The target is ribonuclease P protein component 2 from Sulfurisphaera tokodaii.

Target sequence: MVIFSYRTRIIYIKKIKNKRDTRAKRYVIFDIISEDNFEIREIEEAVRNSVKELGGKIWLDLSNPKVIMIYNNRGIISTNRIGYKIIIASLPLIKKIKNKEVLLVPRRTTGSLKRAKRLIGIE

Starting antibody Fv, numbered sequentially along each chain: VH: QVQLQQSGPRLVRPSQTLSLTCAISGDSVTSYNSFWSWIRQSPSRGLEWLGRTRYSFVWLNYYAVSVKSRITVNPDTSRNQFTLQLNSVTPEDTALYYCARMPVDPGGTRYFDYWGQGTLVTVSS VL: QSALTQPASVSGSPGQSITISCTGTSSDIGKYDNVSWYQQHPDKAPKVLLYDVSKRASGVSSRFSGSKSGNTASLTISGLQAEDQADYHCSSYAEGKQLVFGGGTKLTVL

Here is the predicted structure of the unmutated complex.
């Protein structure tokens, strides 16, 4: 016997929506303004720490930001439809990386990696 | 290979403005991997860093405390050059002036890898 | 005066090792590992030898080595050669986004 309750259908629909939203890629383009240049790993660690401080481990896990590319002091963060807004909010909160002053300025968000690469100057 | 070619007057009268130009080839004044700097050398003070500029979506300028009130370092993107302006000069500003590149690497390097040929500037009445 | 203190002169014989000191403060050499060394022959621009205390610039002989302890950095030249006769300058990053130089050391090869 297969019985679906109203609560079971609502939970199932919510799980499908959340799965689609976390699988829906978003790319946040940002500028790096500093006296210094930084490695991808250094920027990614700082971004993840800022997201965790702002939204806790839950939002860090949901957004799962990864810095996939830096070119000419512009970077691309890979995230998803749920997480891109907290990443945009978290970037300007970063004041130092490896004790060096920095400003990370969000510029654009796109769902297309091809467009993101074009926007940072990679053809 | 980066090359820096200097130009400008060699004699400046006291109270006037010293102005020197450094032309860049093999790199760009807007390179995100370079600071563009002025350094001078005199027998009494040796080498003395004066200022540097770097493009990072804005122009970042840093000047030596000793000349901060009188100095400007200006990029010229159309000619791929940068200039030194030093106002209100005195005979103590007599020196051999160099432009130089400071590479910007991850890890925060702070050294000068390419230098111009030098311009001896005399400040006298 | 220069912000970093170097001896005015140092001498050595071919084949020997010599060391040039560069003493600063807790606001420069004591705080940052951005110490560099430059060789300057007469009537020429300085040429970088070392940066970040001990890293050799491209094309620089392994005879040049660097170290730092506290507020003092050192340049060591081993296997001294006649062409090493030159002026040597140290430099450091300093508080306030500053860059500072030593007064220079004249090396004479006897």
């Amino acid at each position: 016997m297969v019985i679906f309750s109203y609560r079971t259908r609502i939970i199932y629909i919510k799980k499908i929506k959340n799965k689609r939203d976390t699988r829906a890629k978003r790319y946040v383009i940002f500028d790096i303004i500093s006296e210094d240049n930084f490695e991808i790993r250094e920027i990614e660690e700082a971004v993840r720490n800022s997201v965790k401080e702002l939204g806790g481990k839950i939002w860090l896990d949901l957004s799962n930001p990864k810095v996939i590319m830096i070119y000419n002091n512009r970077g691309i963060i890979s995230t998803n439809r749920i997480g891109y807004k907290i990443i945009i909010a978290s970037l300007p909160l970063i004041k130092k990386i490896k004790n060096k002053e920095v400003l990370l300025v969000p510029r654009r968000t796109t769902g297309s990696l091809k467009r993101a690469k074009r926007l940072i100057g990679i053809e | 290979q980066v090359q820096l070619q200097q130009s400008g007057p060699r004699l400046v009268r006291p109270s006037q403005t010293l102005s020197l130009t450094c032309a860049i080839s093999g790199d760009s004044v807007t390179s995100y991997n370079s600071f563009w700097s002025w350094i001078r050398q005199s027998p009494s003070r040796g080498l003395e860093w004066l200022g540097r500029t770097r493009y990072s979506f804005v122009w970042l300028n840093y000047y030596a405390v000793s000349v901060k009130s009188r100095i400007t370092v200006n990029p010229d993107t159309s000619r791929n050059q940068f200039t030194l302006q030093l106002n209100s000069v005195t005979p103590e500003d007599t020196a051999l002036y160099y432009c130089a590149r400071m590479p910007v690497d991850p890890g925060g390097t702070r050294y000068f890898d390419y230098w111009g040929q030098g311009t001896l500037v005399t400040v006298s009445s | 005066q220069s912000a970093l203190t170097q001896p005015a002169s140092v001498s050595g014989s071919p084949g020997q090792s010599i060391t040039i000191s560069c003493t600063g403060t807790s606001s420069d050499i004591g705080k940052y590992d951005n110490v560099s060394w430059y060789q300057q022959h007469p009537d020429k621009a300085p040429k970088v030898l070392l940066y970040d205390v001990s890293k050799r610039a491209s094309g620089v002989s392994s005879r040049f080595s660097g170290s730092k302890s506290g507020n003092t950095a050192s340049l060591t030249i081993s296997g001294l050669q006649a062409e090493d006769q030159a002026d040597y300058h140290c430099s450091s990053y300093a508080e306030g986004k500053q860059l500072v130089f030593g007064g220079g050391t004249k090396l004479t090869v006897l």

All structures and binding changes here are computer predictions, not lab measurements.

## Step 1: heavy-chain R54S

Q: What happens when R54S puts a small serine in CDR-H2?

A: Predicted affinity falls sharply. The arginine hydrogen-bonds to target N37 and the backbone of target S34, and with serine the model finds no convincing way to dock the antibody. Serine is probably too short to span those partners. The starting design stays.

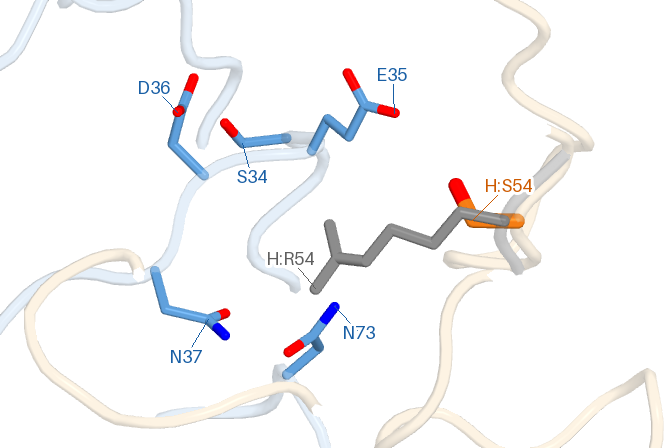
Heavy-chain R54S, with the old side chain in gray, the new one in orange, and target residues including S34 and N37 in blue. In every panel, a dashed line is a polar contact in that particular model; the text goes by what most predictions agree on, which may be fewer bonds.

## Step 2: heavy-chain Y32F, F57N and V104A

Q: What comes of editing all three heavy-chain loops, with Y32F in CDR-H1, F57N in CDR-H2 and V104A in CDR-H3?

A: The antibody is predicted to bind more tightly, and all three edits carry forward. Heavy-chain F57 lies against target D31, I33, N73 and R74, whereas asparagine keeps the D31 contact and hydrogen-bonds to the backbone of I32 and N73. Heavy-chain positions 32 and 104 lose some packing but keep their backbone hydrogen bonds to target N37. This step alone cannot say which edit helps.

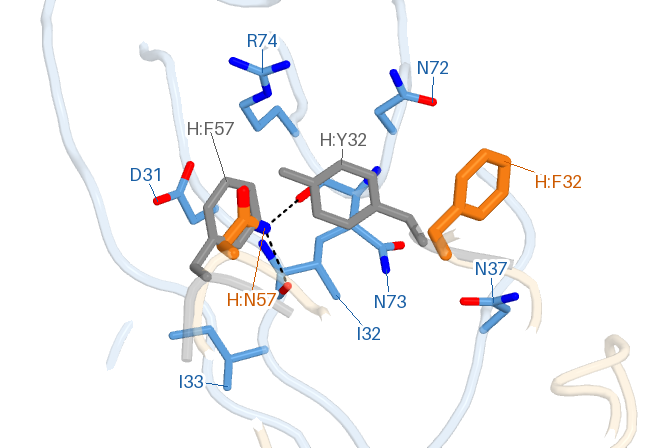
Heavy-chain F57N and Y32F beside target D31, I32, N37, N72 and N73.

## Step 3: heavy-chain N33T, F35H and R54T

Q: How do N33T and F35H in CDR-H1 fare alongside R54T in CDR-H2?

A: The combination is predicted to be very damaging and is dropped. Between them, the original residues hold target S34, E35 and N37, and the edited antibody has no reliable placement. Losing the arginine could be enough, given step 1, but the three effects cannot be separated.

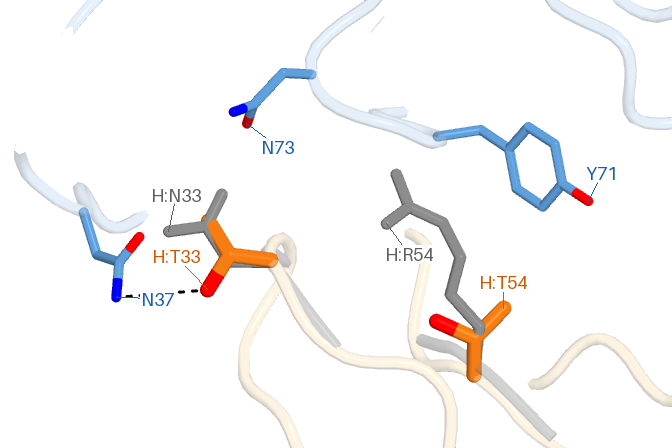
Heavy-chain R54T and N33T near target N37, Y71 and N73, with the old binder overlaid on the new pose.

## Step 4: light-chain L99Q

Q: Does L99Q, a polar swap in CDR-L3, make a difference?

A: Predicted affinity is about the same, and the edit is not kept. Neither side chain touches the target consistently. Elsewhere, heavy-chain R110 loses its salt bridge to target E35, at no evident cost.

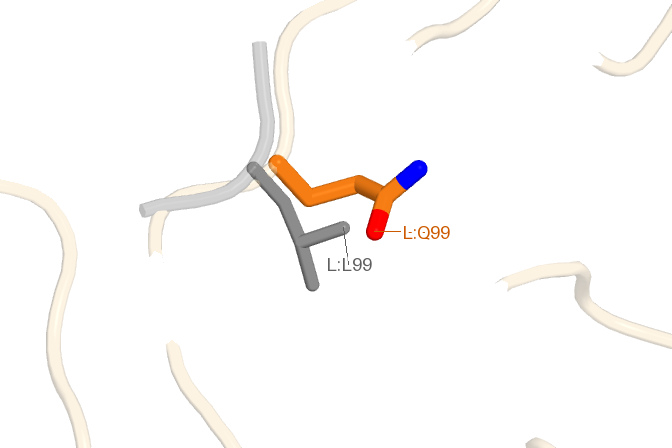
Light-chain L99Q, with no target residue close enough to draw.

## Step 5: heavy-chain F32L, N33S and S56V

Q: What about F32L and N33S in CDR-H1, combined with S56V in CDR-H2?

A: This variant is predicted to bind much more weakly and is set aside. Leucine keeps the contacts of heavy-chain F32, but serine only grazes target N37, where heavy-chain N33 makes a hydrogen bond. Valine lacks the hydroxyl of heavy-chain S56, and the bonds to target N73 and the backbone of I32 and S34 disappear. The lost polar contacts are a likely cause, though no single edit can be blamed.

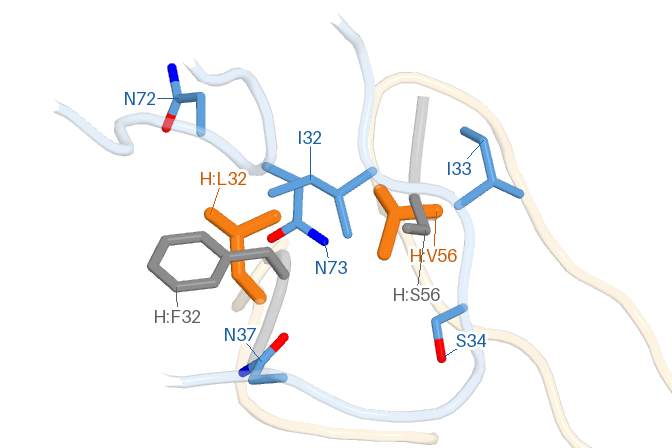
Heavy-chain S56V and F32L among target I32, S34, N37, N72 and N73.

## Step 6: heavy-chain N57F

Q: What if N57F returns this CDR-H2 position to phenylalanine?

A: Predicted affinity falls steeply, so asparagine stays. The ring covers target D31, I32, I33, N73 and R74, but it cannot make the amide's hydrogen bonds to the target backbone. Neighbouring heavy-chain S56 also loses its bond to target N73. This isolates one edit from step 2 and suggests that polar pairing matters more here than broad packing.

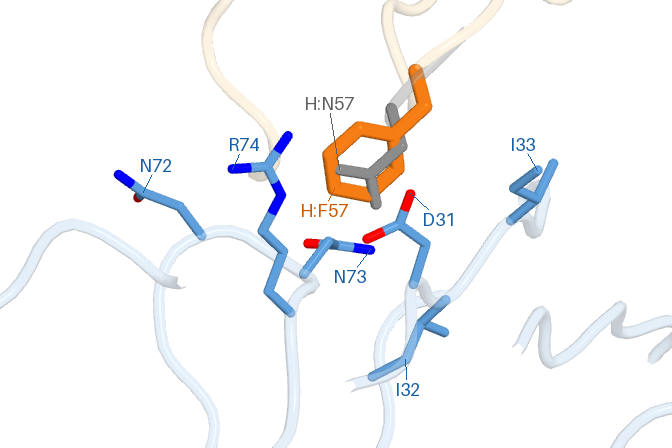
Heavy-chain N57F beside target D31, I32, I33, N73 and R74.

## Step 7: heavy-chain R52N

Q: How does the design respond when R52N removes a positive charge from CDR-H2?

A: It is predicted to bind far more weakly, and arginine is retained. Heavy-chain R52 forms a salt bridge with target E35, while asparagine makes no lasting target contact. Engaging that glutamate probably takes both length and charge.

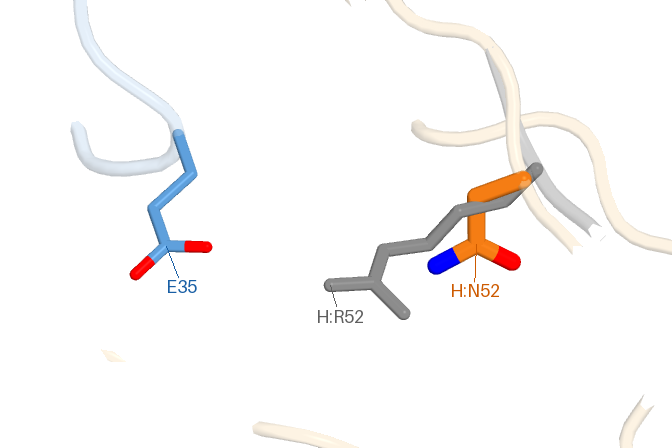
Heavy-chain R52N and target E35.

## Step 8: heavy-chain T109S

Q: What does T109S do by trimming a methyl group from CDR-H3?

A: The edit is predicted to be tolerated, with no gain, and is not adopted. Neither threonine nor serine has a stable contact with the target, which may be why the methyl matters so little.

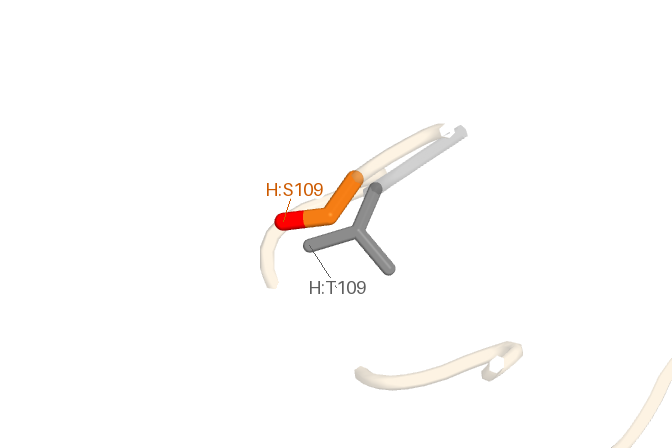
Heavy-chain T109S, with no target residue near enough to show.

## Step 9: heavy-chain R54N

Q: What follows when R54N places an amide in CDR-H2?

A: Predicted affinity falls a long way, so arginine remains. Asparagine merely brushes target S34 and makes neither of the arginine's hydrogen bonds. Heavy-chain N33 also loses its bond to target N37, and heavy-chain R52 its salt bridge to target E35. The long side chain seems to help keep its neighbours aligned with this target loop.

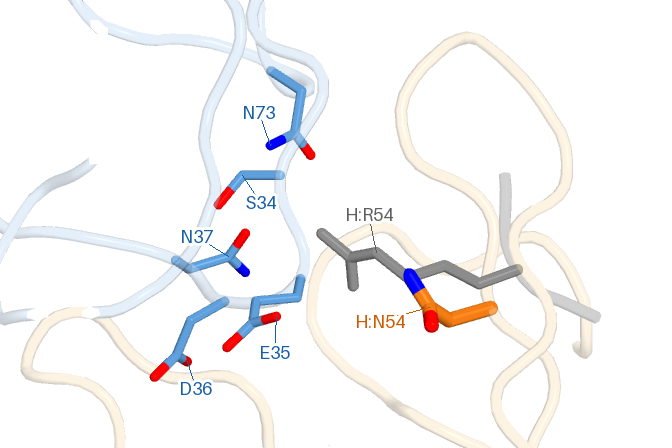
Heavy-chain R54N beside target S34, E35, D36 and N37.

## Step 10: heavy-chain F32Y

Q: Does it matter if F32Y restores the original hydroxyl in CDR-H1?

A: Predicted binding hardly changes, and phenylalanine stays. Tyrosine packs more widely and adds hydrogen bonds to target N73 and the backbone of target I32. Those bonds may only repay the cost of taking polar groups out of water. Y32F therefore seems an unlikely source of the gain in step 2.

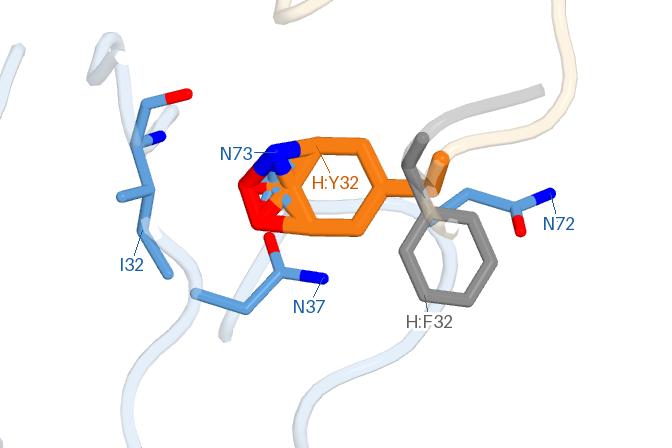
Heavy-chain F32Y with target I32, N37, N72 and N73.

## Step 11: light-chain K97H

Q: What is the effect of K97H, which exchanges lysine for histidine in CDR-L3?

A: It is predicted to be tolerated, leaving the best design so far unchanged. Lysine forms salt bridges with target E35 and E101, while the mostly neutral histidine hydrogen-bonds to E35. This charge appears more dispensable than that of heavy-chain R52, although both meet the same glutamate.

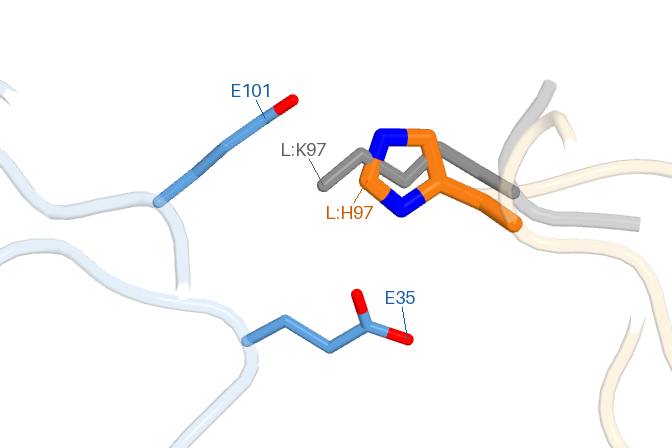
Light-chain K97H with target E35 and E101.

## Step 12: heavy-chain R54Y

Q: How does R54Y, which brings an aromatic ring into CDR-H2, turn out?

A: It is predicted to be severely damaging and is discarded. Arginine contacts target S34, E35 and N37, but with tyrosine the modelled complex is too uncertain to read contacts from. Bulk and a hydroxyl apparently cannot replace a flexible, charged hydrogen-bond donor.

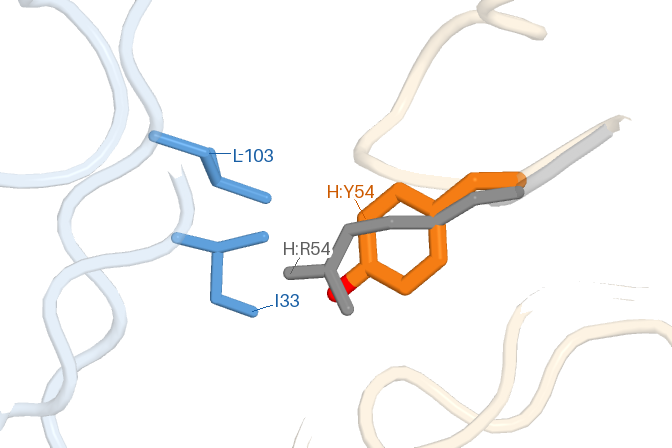
Heavy-chain R54Y near target I33 and L103, with the old binder overlaid on the new pose.

## Step 13: heavy-chain S56Y

Q: And if tyrosine goes two positions along CDR-H2, as S56Y?

A: Predicted affinity falls heavily, and serine is kept. Serine hydrogen-bonds to target N73 and the backbone of target I32 and S34, whereas the tyrosine variant settles into no dependable arrangement. A site so close to the target backbone probably lacks room for a ring.

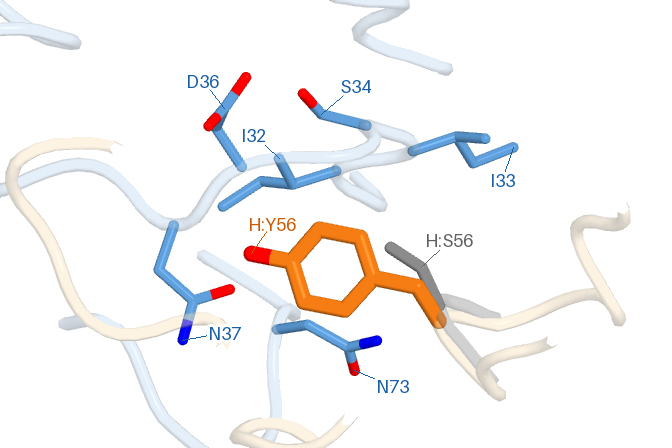
Heavy-chain S56Y among target I32, I33, S34 and N73.

## Step 14: heavy-chain V58L

Q: What happens when V58L lengthens a hydrophobic side chain in CDR-H2?

A: The antibody is predicted to bind more weakly, so valine stays. Both residues rest against target I33. Near target K100, heavy-chain G107 loses a backbone hydrogen bond and heavy-chain R110 brings a like charge close. Both shifts also occur without penalty in step 11, so the contacts do not explain this result.

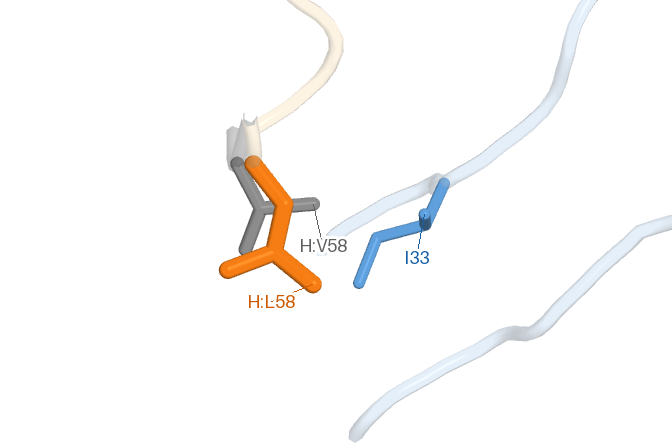
Heavy-chain V58L and target I33.

## Step 15: heavy-chain F35N

Q: What comes of F35N, which replaces a CDR-H1 ring with a small amide?

A: Predicted affinity rises, making this the best design so far. Phenylalanine presses against target E35, while asparagine scarcely reaches it. No new contact accounts for the gain, but the charged glutamate may prefer a smaller, polar neighbour to a hydrophobic ring.

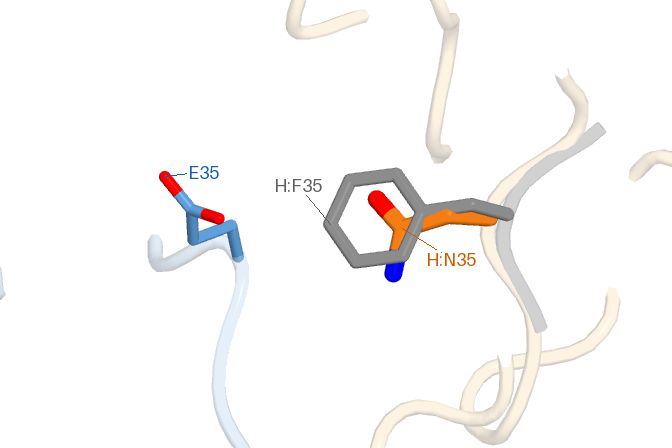
Heavy-chain F35N and target E35.

## Step 16: light-chain L99Q

Q: How does L99Q in CDR-L3 behave now that heavy-chain N35 is present?

A: It is again predicted to be neutral and is left out. Both leucine and glutamine lack a persistent target contact. Heavy-chain N35 and R54 pick up hydrogen bonds to the backbone of target E35, without a clear benefit.

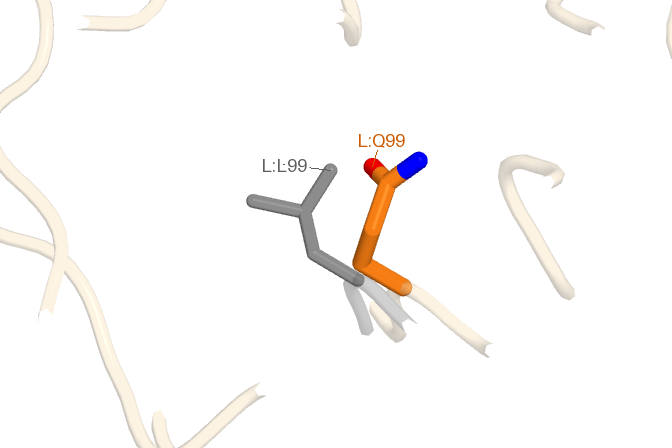
Light-chain L99Q, with no target residue within drawing range.

## Step 17: heavy-chain N57F

Q: What does N57F in CDR-H2 do in this newer background?

A: The variant is predicted to bind more weakly, though the drop is smaller than in step 6, and asparagine remains. The ring gains packing but gives up hydrogen bonds to target R74 and the backbone of target I32 and N73. Heavy-chain V58 and L60 also lose touch with target I33. Two backgrounds now point to the same preference for the amide.

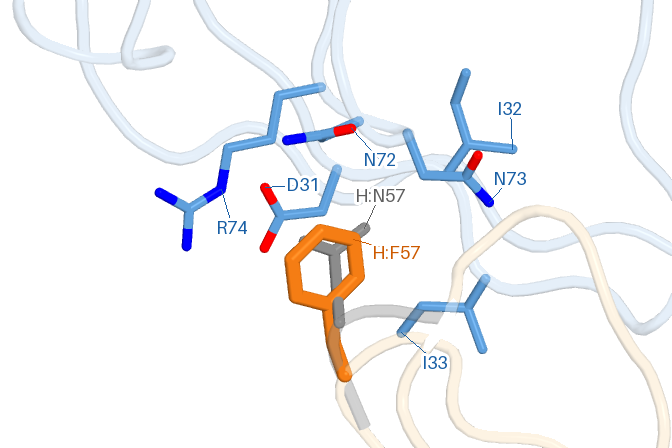
Heavy-chain N57F with target D31, I32, I33, N73 and R74.

## Step 18: heavy-chain R54L

Q: How does the design fare when R54L puts leucine in CDR-H2?

A: The edit is predicted to be highly damaging and is not kept. Leucine cannot reproduce the arginine's hydrogen bonds to target S34 and N37, and no trustworthy docking emerges. A hydrophobic side chain is probably a poor match for this polar, acidic loop.

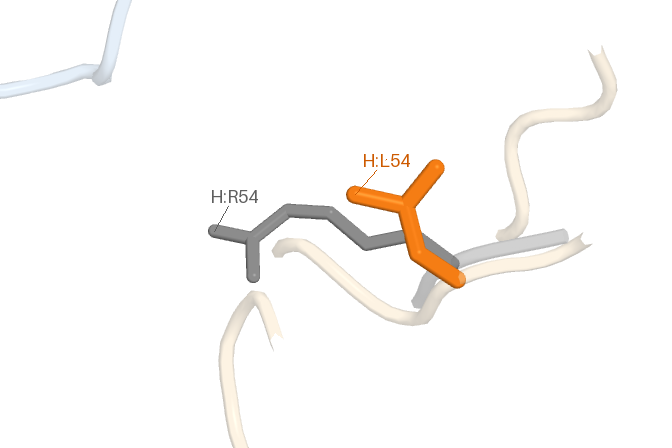
Heavy-chain R54L, with the old binder overlaid on the new pose and no target residue close enough to draw.

## Step 19: heavy-chain F32S

Q: What if F32S swaps a CDR-H1 ring for serine?

A: The edit is predicted to be advantageous and is kept. Serine preserves the backbone hydrogen bond to target N37 and the packing against target N72, giving up the contact with N73. Since tyrosine and phenylalanine perform alike and serine does better, a ring seems unnecessary here. The contacts do not show why removing it helps.

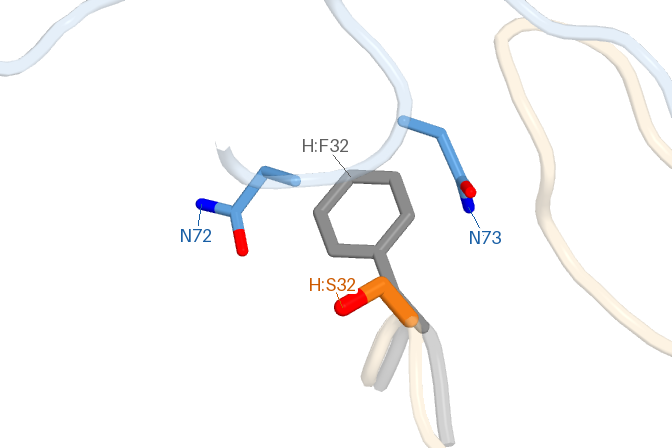
Heavy-chain F32S beside target N72 and N73.

## The resulting design

The best design overall comes from step 19: VH: QVQLQQSGPRLVRPSQTLSLTCAISGDSVTSSNSNWSWIRQSPSRGLEWLGRTRYSNVWLNYYAVSVKSRITVNPDTSRNQFTLQLNSVTPEDTALYYCARMPADPGGTRYFDYWGQGTLVTVSS VL: QSALTQPASVSGSPGQSITISCTGTSSDIGKYDNVSWYQQHPDKAPKVLLYDVSKRASGVSSRFSGSKSGNTASLTISGLQAEDQADYHCSSYAEGKQLVFGGGTKLTVL

It differs from the start by heavy-chain Y32S, F35N, F57N and V104A. It is predicted to bind much more tightly than the starting antibody, and its interface is modelled with confidence.

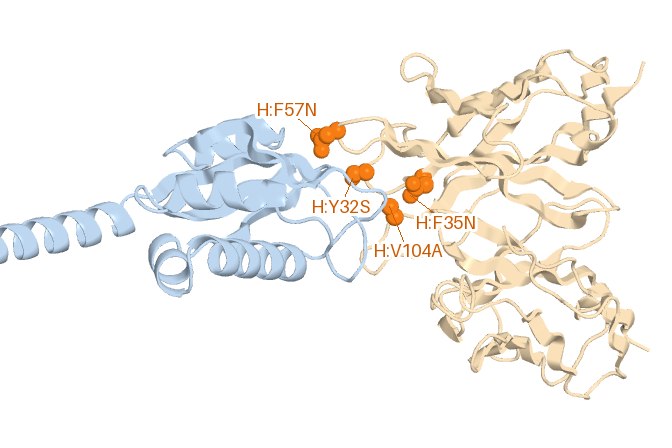
The whole final complex, with the target in pale blue, the binder in pale orange and the side chains that differ from the start as orange spheres.

## What this target wants from a binder

The predictions favor long, positively charged side chains facing the target's acidic loop from S34 to N37. Heavy-chain R54 hydrogen-bonds to both ends of that stretch, and every variant replacing it is predicted to bind far more weakly. Heavy-chain R52 pairs with target E35 and is also best kept. Heavy-chain N33 and R110 add polar contacts to the loop, though neither is edited alone, while light-chain K97 tolerates histidine.

Along target D31 to S34 and neighbouring N73, the predictions favor compact hydrogen-bonding residues that can reach the backbone: serine at heavy-chain 56 and asparagine at 57. Beside them, valine is preferred to leucine at heavy-chain 58, against target I33.

Small polar residues are also favored at heavy-chain 32 and 35. Heavy-chain S32 and A104 both hold target N37 through their backbones, although the alanine's own contribution is never isolated.

The things to avoid are shortening or neutralizing the two CDR-H2 arginines and placing aromatic rings at heavy-chain 32, 35, 56 or 57, even where a ring touches more of the target. The edits tried away from the contact surface, at light-chain 99 and heavy-chain 109, leave predicted affinity about where it is.